# Designing a minibinder for profilin

The target is profilin from Mortierellaceae.

Target sequence: MTWESQIDELTGTGKVLAAAFYGHKGDILATSPGVTVGPTEVEKLVAAFNDDSDAISNGLYLEGTKFQYINNKDGVLQARDKESKSGMVCVLTKQSILVGFCEDDRIDNCLEAVKKTGDSLRALGK

Starting binder sequence: SMTLLEILAMRLDIYRELIKASEDPEERARLKRERFEVRVEFAEEYRREMERRARRGGGAAANQ

Here is the predicted structure of the unmutated complex.
């Protein structure tokens, strides 16, 4: 199992348009082509799993775009931006943070795929 | 020669650079919407390529 193979499985589902794995400080583990989540954006995503008050008040920036925070429930964070038709789902694991992008009206399908990968990685201690 | 996936990946990289260079908020918003459309197109082609590989992988790889 490699980070890259997990990206391929996620995008192969048809439920995730693009995905990326980062370390908790924003170091790149693997990305789909063209994904450009910055280190500061990653750090704020990770922080939202501990305390989502800033995300609620100020939203989350991903690739320079402000997403409206939806929730973080059962270890799965969701956000959307209706203007760009983008949705995102995010899971935090011991070694990484997984970000998956989707159409904003298909976020539940993206969540299913991203959560499955996140649960598998957590079970492996990754 | 470049595959369609390689072409689409390059377009995504170009959008990244165009967005980074743009100082006009309306232009940046337009570029982000265009990039999203390319991202959708990439995902669709990726699935088609995986389907093609699955059909070929059943027999063709052993003969090369």
């Amino acid at each position: 199992m490699t980070w890259e193979s997990q990206i391929d499985e996620l995008t192969g589902t048809g439920k995730v348009l693009a995905a990326a794995f980062y370390g908790h400080k924003g170091d790149i583990l693997a990305t789909s082509p063209g994904v450009t989540v910055g280190p500061t954006e990653v750090e704020k995503l990770v922080a939202a799993f501990n305390d989502d008050s800033d995300a609620i008040s100020n939203g989350l920036y991903l690739e320079g775009t402000k997403f409206q925070y939806i929730n973080n429930k059962d270890g799965v964070l969701q956000a959307r931006d209706k203007e760009s038709k983008s949705g995102m789902v995010c899971v935090l694991t011991k070694q990484s943070i997984l970000v998956g992008f989707c159409e904003d009206d298909r976020i539940d399908n993206c969540l299913e795929a991203v959560k499955k990968t996140g649960d598998s990685l957590r079970a492996l201690g990754k | 020669s470049m595959t369609l996936l390689e072409i689409l990946a390059m377009r995504l990289d170009i959008y990244r650079e165009l967005i980074k260079a743009s100082e006009d908020p309306e232009e940046r918003a337009r570029l982000k919407r265009e990039r999203f459309e390319v991202r959708v197109e990439f995902a669709e082609e990726y699935r088609r390529e995986m389907e093609r590989r699955a059909r070929r992988g059943g027999g063709a790889a052993a003969n090369q």

All structures and effects on binding described here are computational predictions, not measurements.

## L12W + R39I

What happens with tryptophan at binder position 12, in helix 1, and isoleucine at 39, in helix 2? Predicted affinity falls sharply, and the starting design remains the parent. Binder Leu12 only grazes the target, whereas Arg39 lies against profilin's Leu17 and Ala18, hydrogen-bonds to its Gly34 backbone and forms a salt bridge with its Glu63. Isoleucine cannot supply those polar bonds, a plausible cause, but the candidate cannot be placed reliably and neither substitution is isolated.

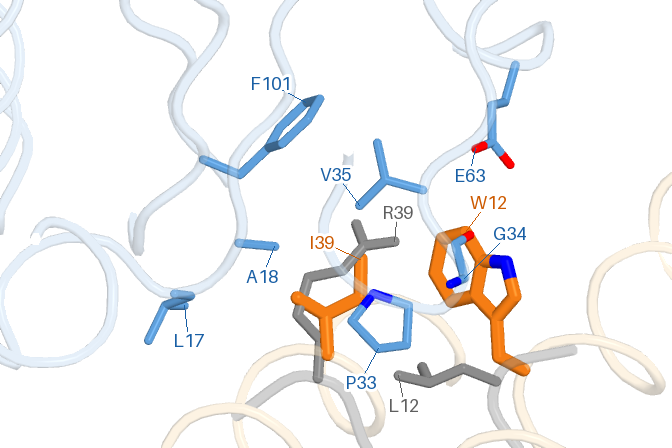
R39I and L12W near target Leu17, Pro33, Gly34 and Glu63, with old side chains gray, new ones orange and target residues blue. Throughout, dashed lines are the polar contacts of just the one model drawn; the text goes by what most predictions agree on, which may be fewer bonds.

## R35K + R47K

Can lysines replace two helix 2 arginines? Predicted binding is about the same, so the parent stays. Binder Lys35 turns a marginal contact with target Glu63 into a salt bridge, while Lys47 loses arginine's contact with target Gly14. The effects may cancel, or both may be small.

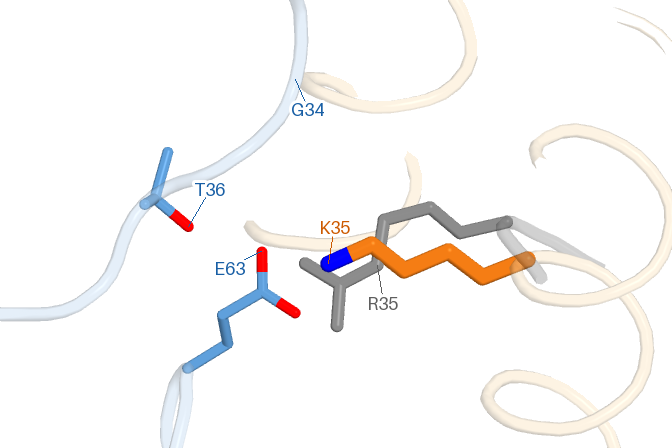
R35K beside target Gly34, Thr36 and Glu63.

## R35Y

How does tyrosine fare at position 35? The prediction hardly moves, and the parent is kept. Binder Tyr35 hydrogen-bonds to target Glu63, but contacts elsewhere with profilin's Asp8, Leu17 and Ala18 drop away, perhaps offsetting the new bond.

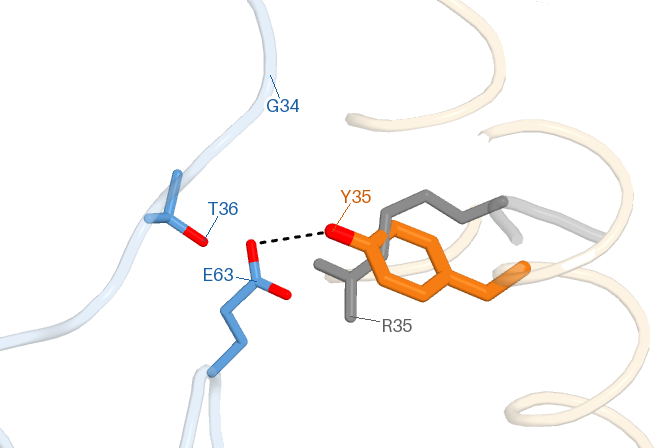
R35Y with target Gly34, Thr36 and Glu63.

## K32S + V40Y

What do a smaller residue at 32 and a larger one at 40 do in helix 2? They bring a large predicted gain, and this candidate becomes the parent. Binder Ser32 keeps lysine's hydrogen bond to target Thr65 with a shorter, less flexible side chain. Binder Tyr40 covers target Leu17, as valine does, and also reaches Glu103. Broader coverage of these strand residues may help, though the credit belongs to the pair.

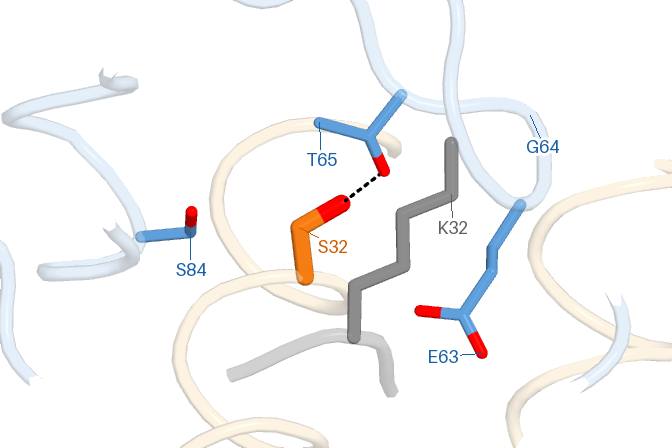
K32S near target Glu63, Gly64, Thr65 and Ser84.

## R33E

What follows from reversing the charge at position 33 in helix 2? The candidate comes out far behind in the prediction and is dropped. Binder Arg33 rests against target Ser84 and Lys85 despite sharing the lysine's positive charge. Glu33 makes a salt bridge with that lysine, but no longer packs against it, and binder Arg35 loses a hydrogen bond to target Thr65. Those losses may outweigh the attractive charge pairing.

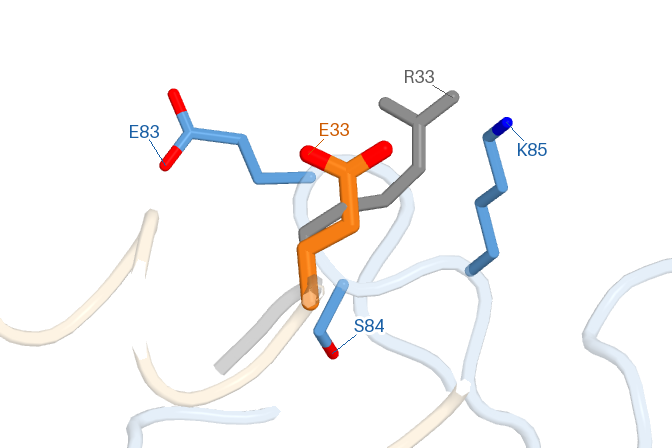
R33E beside target Glu83, Ser84 and Lys85.

## A9L

What does leucine do at position 9 in helix 1? It is predicted to improve binding and is carried forward. In the parent, binder Ala9 has no consistent contact, whereas leucine reaches Pro33 in a target loop. A longer nonpolar side chain probably suits the proline ring, although contacts also come and go elsewhere.

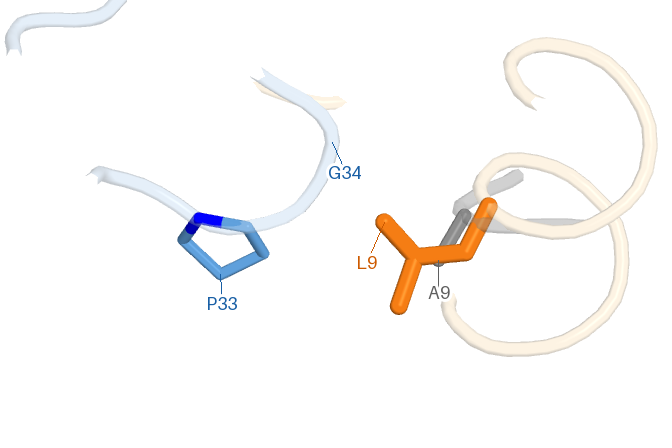
A9L near target Pro33 and Gly34.

## Y40R + A43V

How do arginine at 40 and valine at 43 fare together in helix 2? The result is a large predicted loss, so neither is kept. Binder Arg40 forms a salt bridge with target Glu103 but gives up tyrosine's contact with Leu17. Binder Val43 still touches that leucine, while Arg47 loses target Gly14. Uncovering the leucine or crowding it with a branched residue could each be responsible.

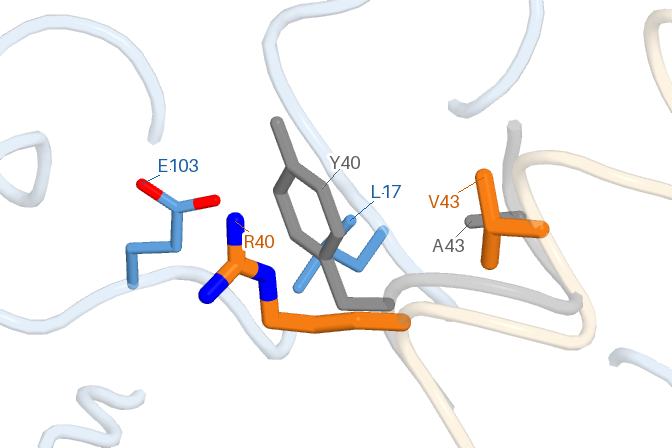
Y40R and A43V with target Leu17 and Glu103.

## F36Q + E51R

What about glutamine at 36 and arginine at 51, both in helix 2? Predicted affinity rises, making this the new parent. Binder Phe36 lies across target Leu17, Lys85, Ser86, Cys102 and Glu103. Gln36 covers less, but hydrogen-bonds to Ser86 and the backbones of Lys85 and Cys102, bonds that phenylalanine's ring cannot make. Neither residue at binder position 51 holds a contact, so glutamine is the likelier cause, though it is not tested alone.

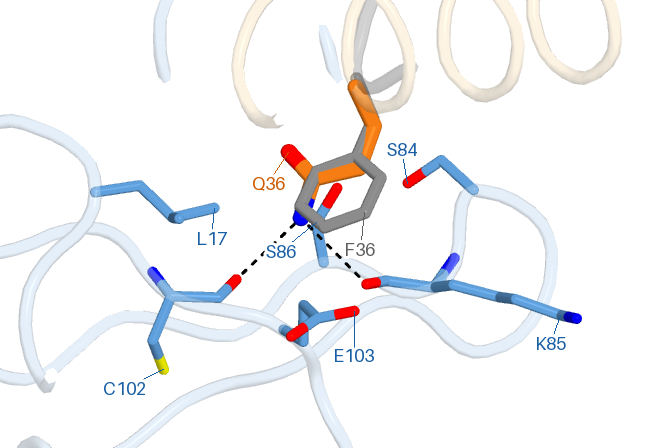
F36Q among target Leu17, Lys85, Ser86, Cys102 and Glu103.

## R39N

Can asparagine stand in for binder Arg39? It is predicted to impair binding severely, and the parent stays. Short and neutral, Asn39 merely brushes target Leu17 and loses the bonds to Gly34 and Glu63. The binder shifts, and its Arg35 lets go of target Glu63 and Thr65. This lone substitution suggests that Arg39 anchors the interface through its reach and charge.

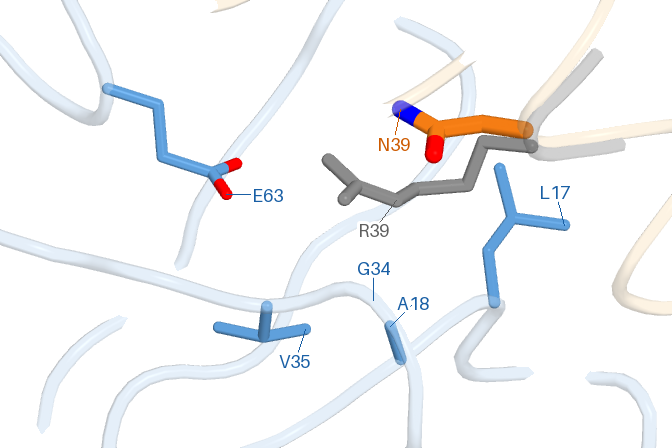
R39N near target Leu17, Gly34 and Glu63.

## A29S + A43Q

What if two helix 2 alanines become polar? Predicted affinity drops steeply, and both alanines are retained. Binder Ser29 hydrogen-bonds to target Glu83, and Gln43 bonds to the target's Thr11 backbone while still touching Leu17. However, binder Gln36 loses its bond to target Ser86, and Arg47 loses target Thr11. The new bonds may come at the expense of the existing fit.

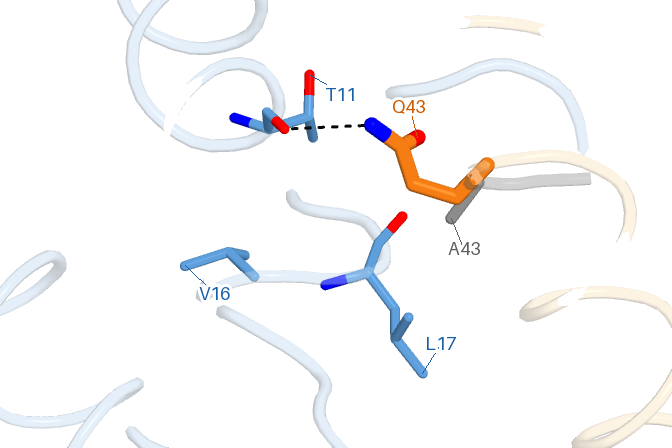
A43Q beside target Thr11, Val16 and Leu17.

## R28Y

How does tyrosine compare with arginine at position 28 in helix 2? The two finish about level in the prediction, leaving the parent in place. Binder Tyr28 preserves the hydrogen bond to the target's Gly64 backbone, leans on that glycine and adds a bond to the Lys66 backbone. The contacts do not explain why this brings no gain.

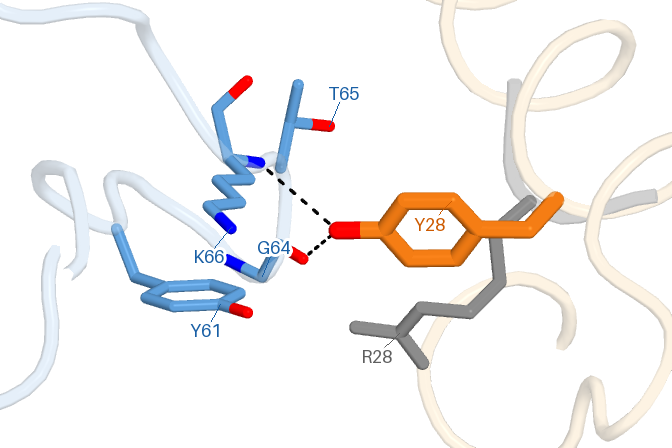
R28Y with target Tyr61, Gly64, Thr65 and Lys66.

## A29R + Q36W

What comes of larger side chains at 29 and 36? This candidate shows a large predicted loss and is set aside. Binder Arg29 touches target Glu83, as alanine does. Trp36 meets target Leu17, Ser84, Ser86 and Phe101 but forfeits glutamine's hydrogen bonds, and binder Ser32 loses its bond to target Thr65. Bulk may be a poor trade for those bonds, though Arg29 could also contribute.

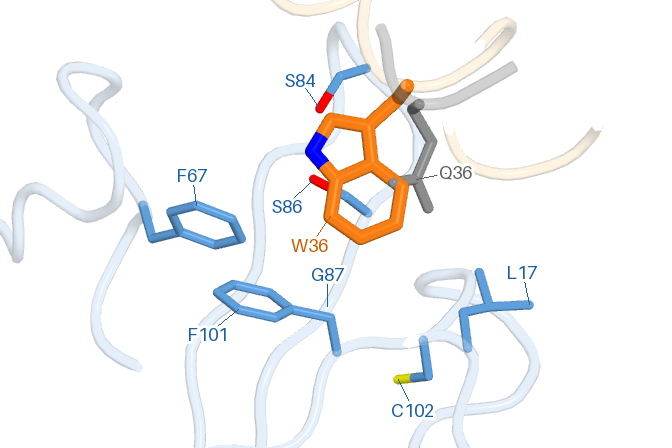
Q36W among target Leu17, Ser84, Ser86, Phe101 and Cys102.

## R16A

What does trimming binder Arg16 in helix 1 do? Predicted binding is essentially unchanged, and the parent stands. Alanine still touches Thr36 in the target loop, suggesting that arginine's length and charge add little here.

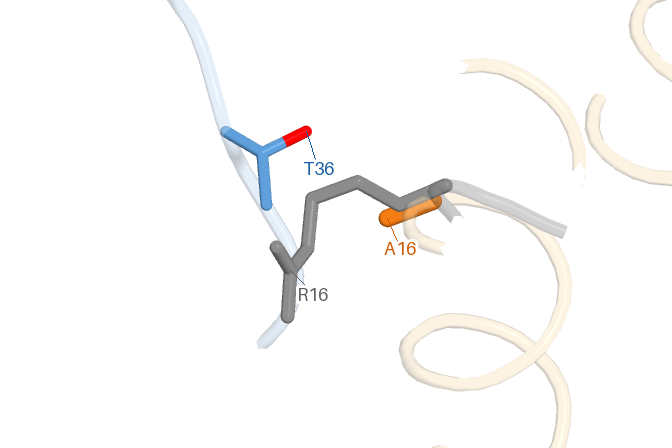
R16A beside target Thr36.

## R53E

Does a charge reversal matter at position 53 in helix 2? The prediction stays about even, and the substitution is not adopted. Neither side chain engages profilin consistently, which may explain the indifference, although binder Arg47 loses contact with target Thr11.

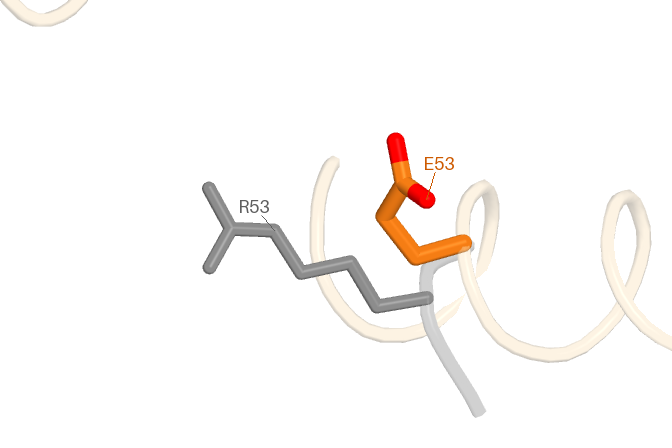
R53E, with no target residue close enough to be drawn.

## R16Y

How does an aromatic ring fare at position 16? Predicted affinity holds steady, so arginine stays. Binder Tyr16 keeps the contact with target Thr36 and extends to Glu63. With alanine, arginine and tyrosine performing alike, this position appears permissive.

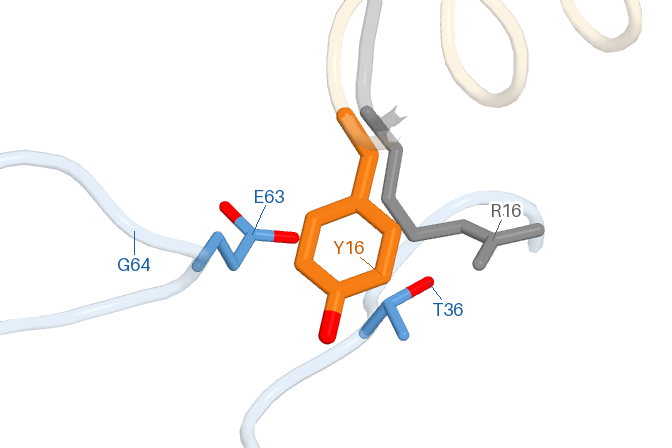
R16Y near target Thr36, Glu63 and Gly64.

## L9V + Y46W

What about valine at 9 in helix 1 with tryptophan at 46 in helix 2? There is no clear predicted change, and the parent is retained. Binder Val9 still reaches target Pro33, so it may be large enough to do leucine's job. Binder Trp46, like the parent's tyrosine, only skims the target near Asp8.

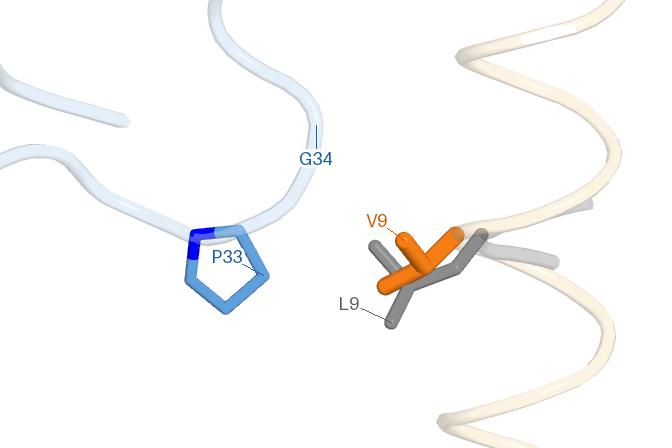
L9V beside target Pro33 and Gly34.

## The best design

The best design is the F36Q + E51R candidate, which carries A9L + K32S + F36Q + V40Y + E51R in all. It comes out far ahead of the start in the prediction, with a confidently modelled interface.

Final binder sequence: SMTLLEILLMRLDIYRELIKASEDPEERARLSRERQEVRYEFAEEYRREMRRRARRGGGAAANQ

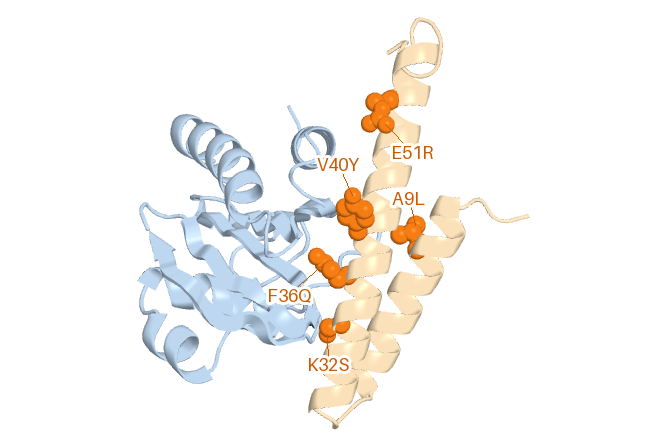
The whole final complex, with the target pale blue, the binder pale orange and side chains that differ from the start as orange spheres.

## What this target wants from a binder

The predictions favor an interface carried mainly by binder helix 2. The clearest preferences are arginine at 39, reaching target Gly34 and Glu63, and arginine over glutamate at 33, against target Ser84 and Lys85. In helix 1, a nonpolar residue larger than alanine at 9 suits target Pro33.

Paired substitutions give less certain support to serine at binder position 32 for target Thr65, glutamine at 36 for hydrogen bonds to target Lys85, Ser86 and Cys102, tyrosine at 40 over target Leu17 and Glu103, and alanines at 29 and 43. Binder positions 16, 28, 35 and 53 tolerate the alternatives tried.

The predictions argue against shortening Arg39 and, more tentatively, against adding bulk at 36 or 43. They also discourage trading an existing close fit for a new salt bridge or hydrogen bond, since several candidates gain such a bond and still fall far behind.